A tryptophan, set beside a proline in a helix, is the most distinctive residue of this site on YdaF, a putative bacterial ribosomal N-acetyltransferase.

The target sequence: MSAPVGKTPEQWEGAGVRLRAFVRADETDLVAAFADAAITTWNPGPPEGPTAFVAERNDWSTGTHASWAVAAPAPGGEPGRLLGSVSLHKIDLTQGDAEIGYWVAPWARGRGVGAAAAAAAAAYGFARLGLHRVHLFHAVENHASCAVATRAGFLLEGTLRQSFRYPDGHRHDEHLHARLVTDPLSR

The starting minibinder, 68 residues long: DDFDDFDLDEAADNFDEYFERYRDHFGPGAAKARDYLRERYTDEDEYYRAKRALFESLYYSYRDRRRR

In silico complex, binder last:
């Protein structure tokens, strides 16, 4: 049963991470993260700065995306340090499909955060939005994103020739990965 | 010029000096991030934390490139 996307972020926990609204304290870390070329090669930086980024990501009212800051679980309710970001976007409740995008902050790498975030966002899409399928694209050269997708249980479905122009100014071949609600839980 | 012995608190206290010293270790977005910090943070403690976080990001990014 599909449910509409709410107007403001819904907190979600899964796969050992917490998906939360962005908070003002994240702005410092957002600036720091977008100084990193590994992020900005594949993800455009916030053109209007981190304050606008937080406002945009926290505004779910269009019903077309659900976007989160990734943090560690916090039983005491503290926001915790920003570890990365994950979004469901191009949400189509009629088709039951959405795209996932993610990035991991430099200080949070090597800890499985990306795969956990992708898995948690997929679980939200299935459980709360009633999606049937979530998918992602990554440039073939973005091996880190490929590893995240694979670990999060997204199966490779194909290679698209020069399907997207990335912030580096070049068109790249892309891998398409997807998970279905009926797929087994990720390992 | 051993970036591995990097002291985040010292770098935040001497931000412009350390930024110029290690500029060649950074990616193209680092200068834009530095300029943004100067324009946006008026509270001294928030500015200090922002400078510290920026250097931390640059350090981990550099270290990741060295480890392949």
């Amino acid at each position: 049963m599909s449910a509409p996307v709410g107007k403001t972020p819904e907190q979600w926990e899964g796969a050992g991470v917490r998906l939360r609204a962005f908070v003002r304290a994240d702005e410092t870390d957002l600036v720091a993260a977008f100084a990193d070329a590994a992020i900005t090669t594949w993800n455009p930086g916030p053109p209007e700065g981190p304050t606008a980024f937080v406002a945009e990501r926290n505004d779910w009212s269009t019903g077309t995306h659900a976007s989160w800051a990734v943090a560690a679980p916090a039983p005491g309710g503290e926001p915790g340090r920003l570890l990365g970001s994950v979004s469901l976007h191009k949400i189509d409740l009629t088709q039951g499909d959405a795209e996932i995008g993610y990035w991991v902050a430099p200080w949070a790498r090597g800890r499985g955060v990306g795969a956990a975030a992708a898995a948690a966002a997929a679980a939200y899409g299935f459980a709360r939005l009633g999606l049937h399928r979530v998918h992602l694209f990554h440039a073939v050269e973005n091996h880190a994103s490929c590893a995240v997708a694979t670990r999060a249980g997204f199966l490779l479905e194909g290679t698209l020739r020069q399907s997207f122009r990335y912030p580096d100014g070049h068109r790249h071949d892309e891998h398409l990965h997807a998970r279905l609600v009926t797929d087994p839980l990720s390992r | 010029d051993d970036f591995d012995d990097f002291d985040l608190d010292e770098a935040a206290d001497n931000f412009d000096e350390y930024f110029e010293r290690y500029r060649d270790h950074f990616g193209p977005g680092a200068a834009k991030a530095r300029d943004y910090l100067r324009e946006r943070y008026t509270d001294e403690d928030e500015y200090y934390r922002a400078k510290r976080a920026l250097f931390e990001s640059l350090y981990y990014s550099y270290r990741d490139r060295r480890r392949r």

However believable, all structures and binding effects here are computed rather than measured. Each mutant is made from and compared with the template, the best design so far. Residues belong to the binder unless marked as the target's.

## Mutant 1

What does Leu58Asn + Arg66Lys do to the starting design? It is predicted to diminish binding, so the start remains the template. Neither design can be placed reliably on the target, so contacts cannot explain the difference.

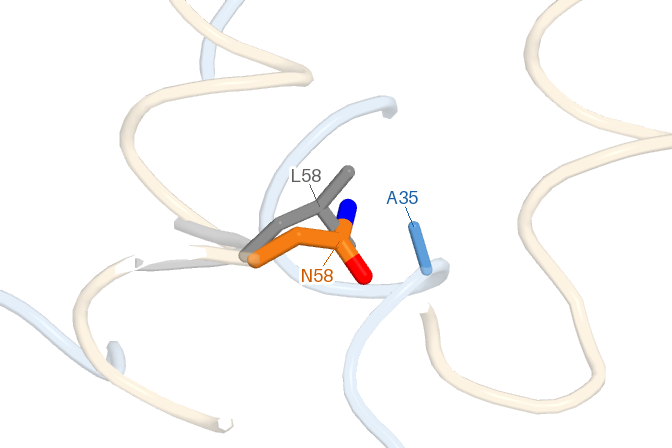
Leu58Asn is shown near target Ala35, with the old side chain gray, the new one orange and the target blue. Throughout, dashed lines are the polar contacts of just the one model drawn; the description keeps to bonds found in a majority of the models.

## Mutant 2

How does Arg23Lys + Gly29Asn + Glu44Pro fare? Predicted affinity rises, and this becomes the template. The binder now has a defined position, with Asn29 in helix 3 hydrogen-bonding to the backbone of target Phe34. Lys23 and Pro44 make no lasting contact, but any of the three replacements could contribute.

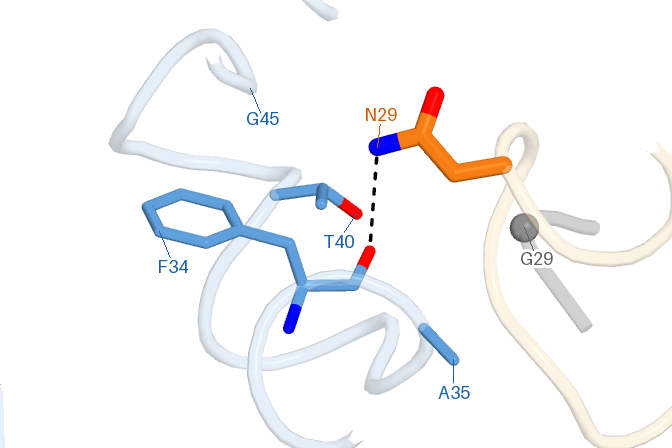
Gly29Asn appears with target Phe34, Ala35 and Thr40.

## Mutant 3

What follows from Asn29Tyr + Ala33Met + Glu56Val? The mutant is predicted to bind far worse and is discarded. It has no dependable placement. Valine cannot keep the salt bridge from Glu56, in helix 4, to target Arg81. The hydrogen-bonding amide of Asn29 also goes, and methionine may crowd target Val31 and Ala35, which Ala33 only grazes.

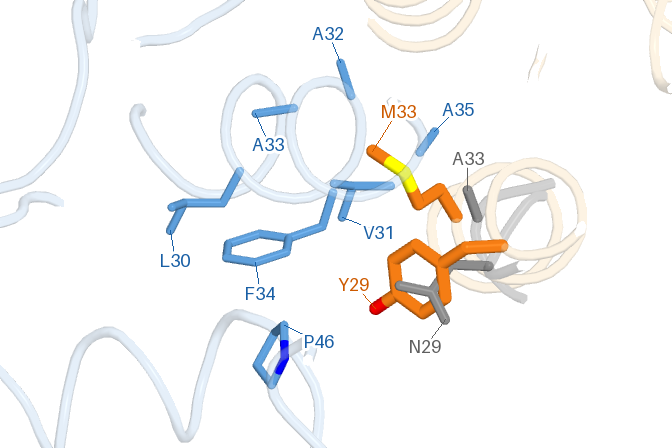
Asn29Tyr + Ala33Met is overlaid on the template's pose near target Val31, Phe34 and Ala35.

## Mutant 4

What is the effect of Phe26Trp + Ala33Gln? It is expected to reduce affinity sharply, so the template stays. Loop residue Phe26 rests against target Ala35, with Ala33 close by. The mutant no longer docks convincingly, perhaps because larger side chains lack room there.

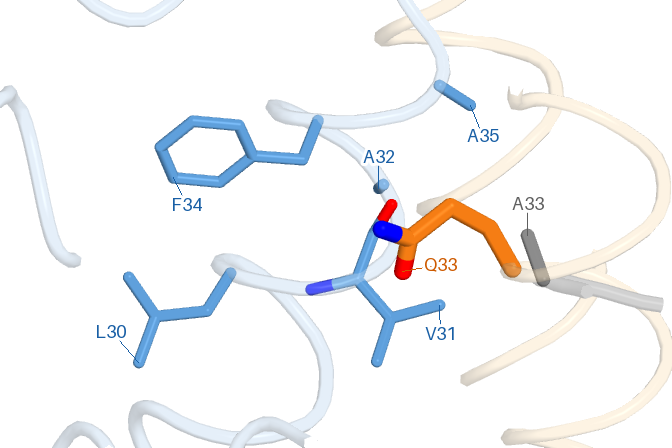
Ala33Gln is overlaid on the template's pose near target Val31 and Ala35.

## Mutant 5

How does Asn29His + Glu46Tyr + Ser57Leu compare? Predicted affinity falls steeply, and the mutant is dropped. Its placement is uncertain. In the template, Ser57 lies against target Ala32 and hydrogen-bonds to its backbone, which a leucine side chain cannot do. Altering Asn29's bond may also matter, while Glu46 has no steady partner at this stage.

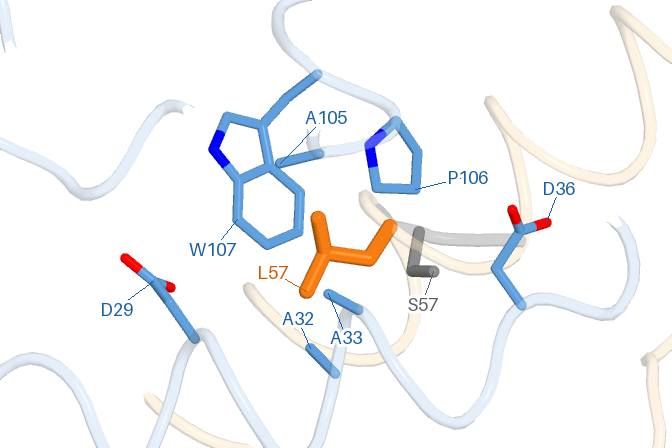
Ser57Leu is overlaid on the template's pose among target Ala32, Asp36 and Trp107.

## Mutant 6

What comes of Asp13Glu + Phe19Trp? The pair is predicted to boost binding and is carried forward. These positions, in helices 1 and 2, engage the target neither before nor after, suggesting an indirect effect. Elsewhere, Ser61 settles against target Asp36, and Asn29 loses its bond to target Phe34. Arg40 loses both a salt bridge to target Glu27 and a like-charge approach to target Arg24.

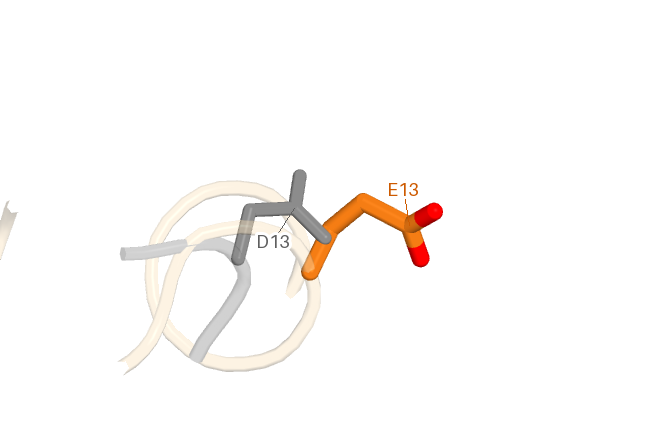
Asp13Glu is shown with no target residue close enough to draw.

## Mutant 7

What happens with Ala53Tyr + Glu56Val + Ser57Trp? It is predicted to be very harmful and is set aside. No clear binding position remains. The side chains that bond to target Arg81 and Ala32 are both replaced, and large rings probably fit poorly where helix 4 runs close to target Trp107.

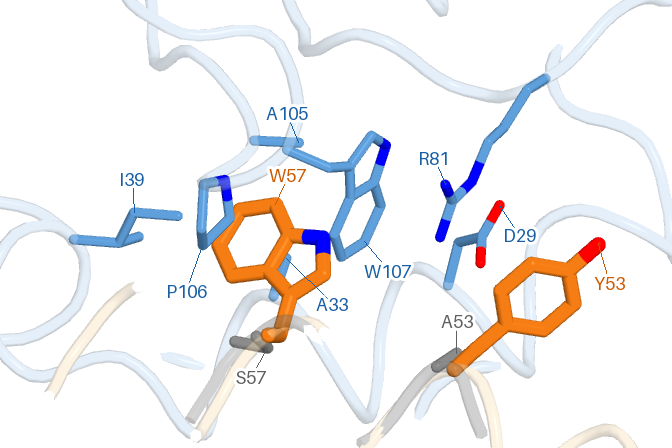
Ala53Tyr + Ser57Trp is overlaid on the template's pose near target Asp29, Arg81 and Trp107.

## Mutant 8

What does Tyr60Val do alone? The mutant is predicted to bind worse, so Tyr60 stays. From helix 4, tyrosine covers target Pro106 and Trp107, whereas valine reaches only the proline. The aromatic ring's reach to the tryptophan therefore seems valuable.

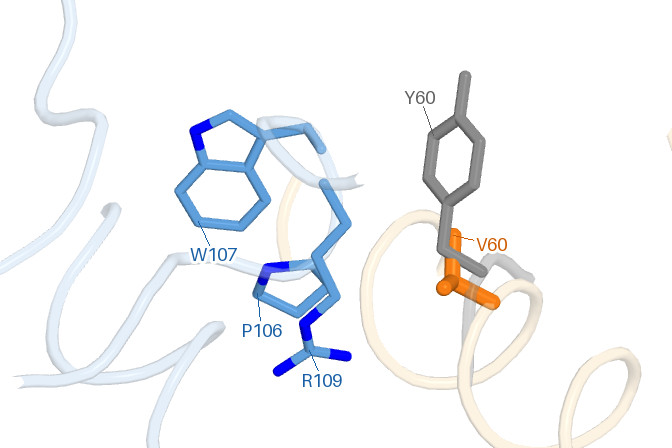
Tyr60Val appears with target Pro106, Trp107 and Arg109.

## Mutant 9

Where does Ala30Leu + Glu56Pro lead? Predicted affinity falls a long way, leaving the template unchanged. The mutant cannot be docked reliably. Proline removes Glu56's salt bridge to target Arg81 and may distort helix 4 beside target Trp107. Leucine adds bulk where Ala30 just brushes target Ala35.

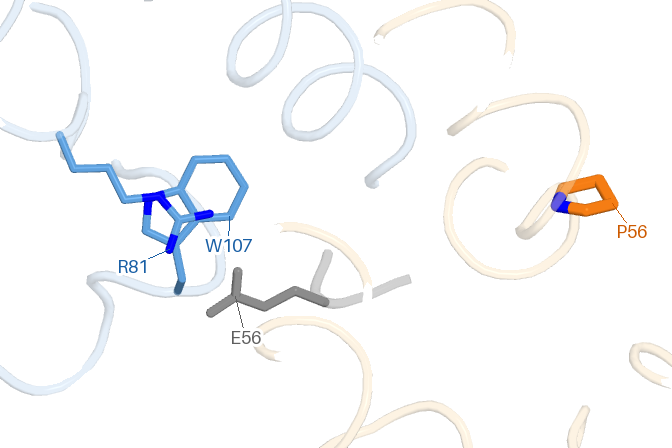
Glu56Pro is overlaid on the template's pose beside target Arg81 and Trp107.

## Mutant 10

How does Tyr41Phe + Glu56Tyr turn out? It is predicted to diminish binding greatly and is not kept. The binder's position becomes uncertain. Phenylalanine preserves the ring that loop residue Tyr41 lays against target Thr28, so losing the charge opposite target Arg81 is the likelier cause, though it is not isolated.

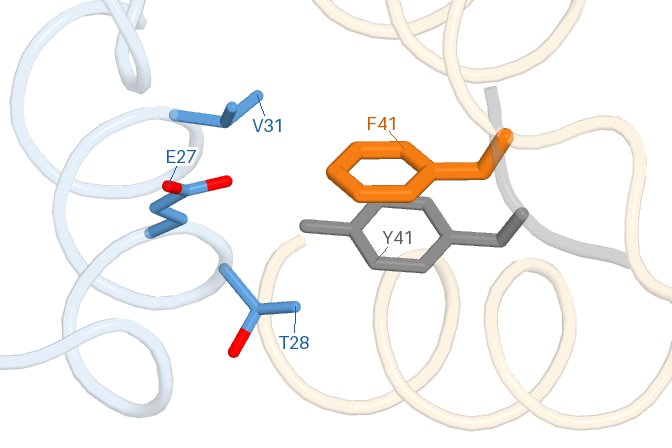
Tyr41Phe is shown with target Glu27, Thr28 and Val31.

## Mutant 11

What does the charge reversal Arg40Glu bring? It is expected to enhance affinity and joins the template. Arg40, in helix 3, only skims target Thr51, Glu40 has no regular partner, and Ser61 stops resting on target Asp36. These contacts do not explain the gain, though a better charge balance might.

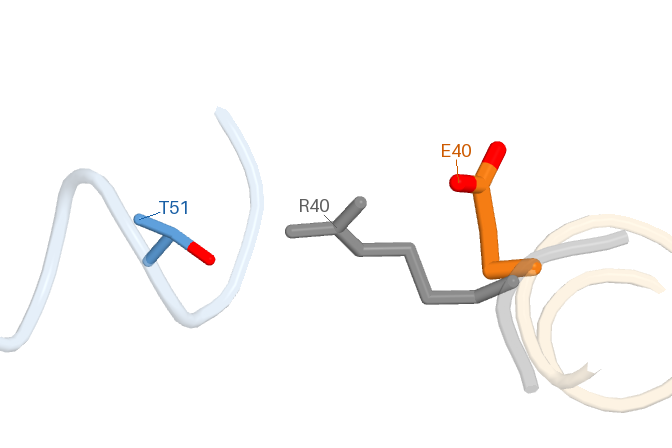
Arg40Glu appears near target Thr51.

## Mutant 12

What about Tyr36Leu + Leu37Tyr + Asp64Gln? This mutant is predicted to bind much worse and is discarded. It finds no settled position. In the template's helix 3, Tyr36 covers target Val31 and Pro50, and Leu37 meets the same valine. Exchanging them may spoil that fit, while neutral glutamine cannot keep Asp64's salt bridge to target Arg109.

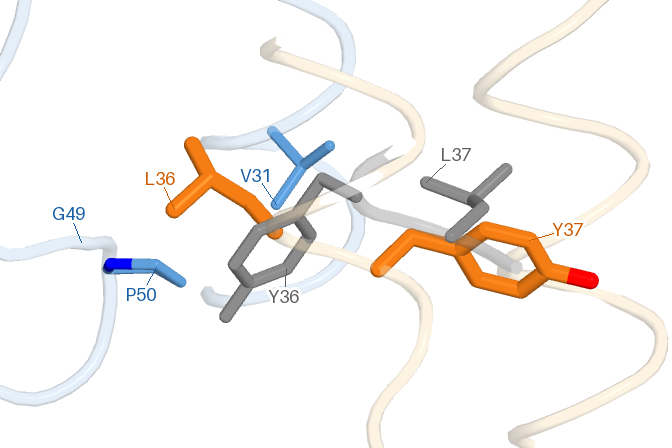
Tyr36Leu + Leu37Tyr is shown with target Val31, Gly49 and Pro50.

## Mutant 13

How does the design respond to Ala53Met + Asp64Trp? Predicted affinity falls sharply, and the template stands. Methionine presses on target Thr28 and Asp29, which Ala53 hardly reaches, while tryptophan lies against target Arg109 in place of the salt bridge. The lost charge pair, crowding at position 53, or both could outweigh the added packing.

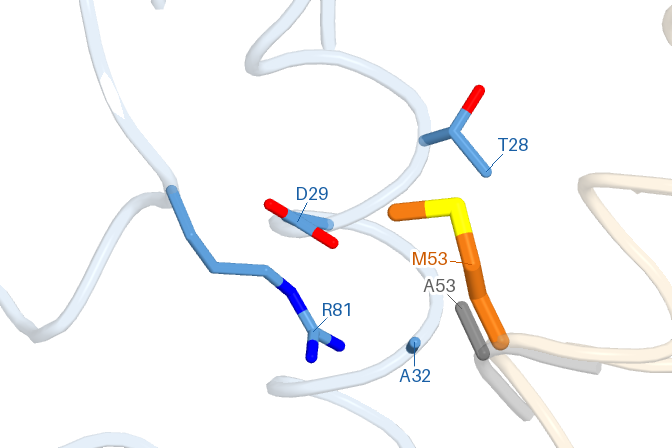
Ala53Met appears among target Thr28, Asp29, Ala32 and Arg81.

## Mutant 14

What does Leu58Asn + Arg66Lys do on the present template? Here it is predicted to be helpful and is kept. Leu58 merely grazes target Ala35, and neither new residue in helix 4 holds a contact. Elsewhere, Pro28 gains packing against target Ala37 and Ala50 against target Thr28, while Tyr41 trades its hydrogen bond to that threonine for packing. The contrast with Mutant 1 suggests an indirect effect that depends on the surrounding sequence.

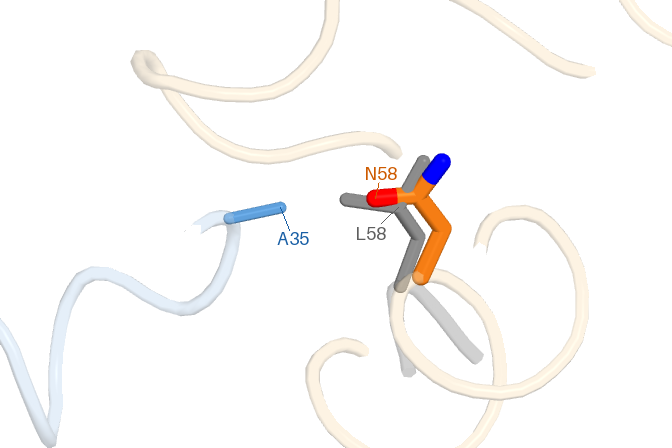
Leu58Asn is shown near target Ala35.

## Mutant 15

What results from Ala33Ser? It is expected to reduce affinity greatly, so alanine stays. Serine sits against target Ala35, which alanine touches only lightly. A hydroxyl may be costly to bury beside a methyl group, or the gap may simply be too narrow, which would also fit the methionine and glutamine mutants.

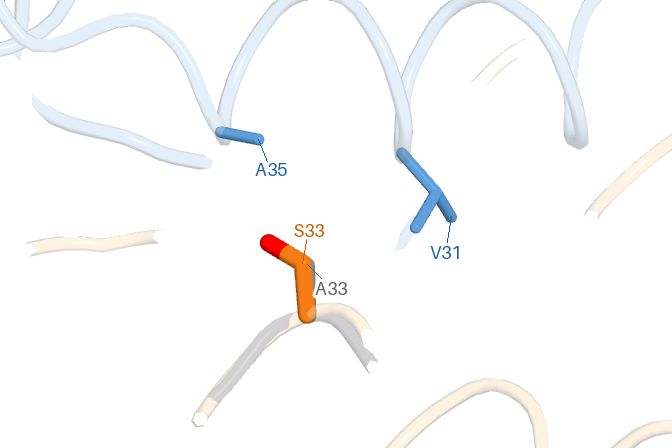
Ala33Ser appears with target Val31 and Ala35.

## Mutant 16

How does Tyr36Thr + Ser61Lys perform? It is predicted to bind far worse and is dropped. No trustworthy placement emerges. Threonine is probably too short to span target Val31 and Pro50 as Tyr36 does. Lysine complements target Asp36 in charge but may be too long to replace Ser61's hydrogen bond to it.

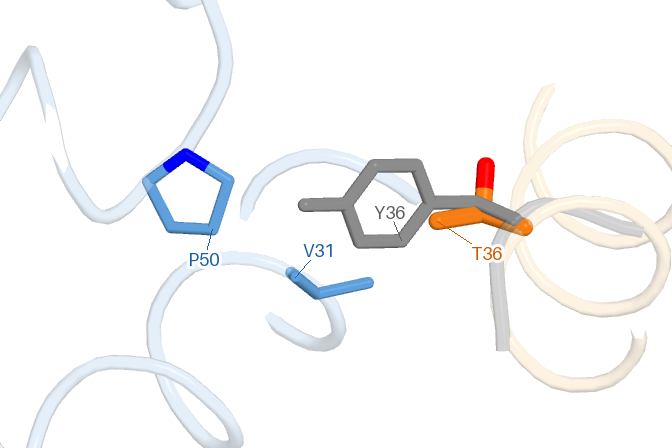
Tyr36Thr is overlaid on the template's pose beside target Val31 and Pro50.

## Mutant 17

What changes with Ala30Phe + Ser57Ala? The pair is predicted to diminish binding severely and is not adopted. Phenylalanine leans on target Ala35 more than Ala30 does, but Pro28 leaves target Ala37. Ala57 meets target Ala32, Pro106 and Trp107, yet lacks serine's bond to the target backbone. Either replacement could be responsible.

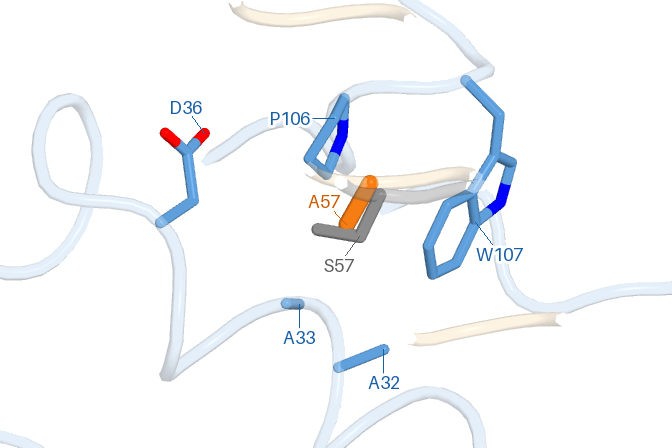
Ser57Ala is shown among target Ala32, Pro106 and Trp107.

## What the predictions favor

The best design is Mutant 14, predicted to bind far better than the start, with a confidently modelled interface. It carries Asp13Glu + Phe19Trp + Arg23Lys + Gly29Asn + Arg40Glu + Glu44Pro + Leu58Asn + Arg66Lys.

Its sequence: DDFDDFDLDEAAENFDEYWERYKDHFGPNAAKARDYLREEYTDPDEYYRAKRALFESNYYSYRDRKRR

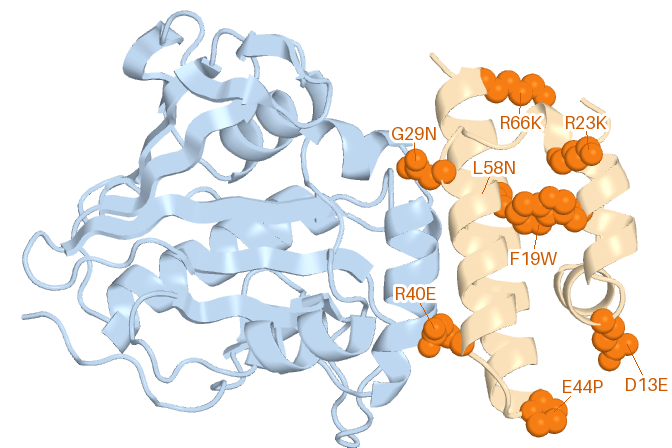
The final complex shows the target in pale blue, the binder in pale orange and the side chains that differ from the start as orange spheres.

Along helix 4, the predictions favor acidic side chains facing arginines: Glu46, Glu56 and Asp64 pair with target Arg24, Arg81 and Arg109, respectively. They also favor an aromatic ring at 60 over target Pro106 and Trp107, and small hydrogen-bonding serines at 57 and 61 for target Ala32 and Asp36.

Around helix 3, Tyr36 and Leu37 supply nonpolar surface for target Val31, and Tyr41 joins Ala50 of helix 4 against target Thr28. Pro28 meets target Ala37, while Asn29 rests on target Ala35 and hydrogen-bonds to target Thr40.

Single replacements support tyrosine over valine at 60, alanine over serine at 33, and glutamate over arginine at 40. Less directly, the combined mutants argue against bulk at 30, 53 and 57, shrinking Tyr36, and removing the negative charge at 56 or 64.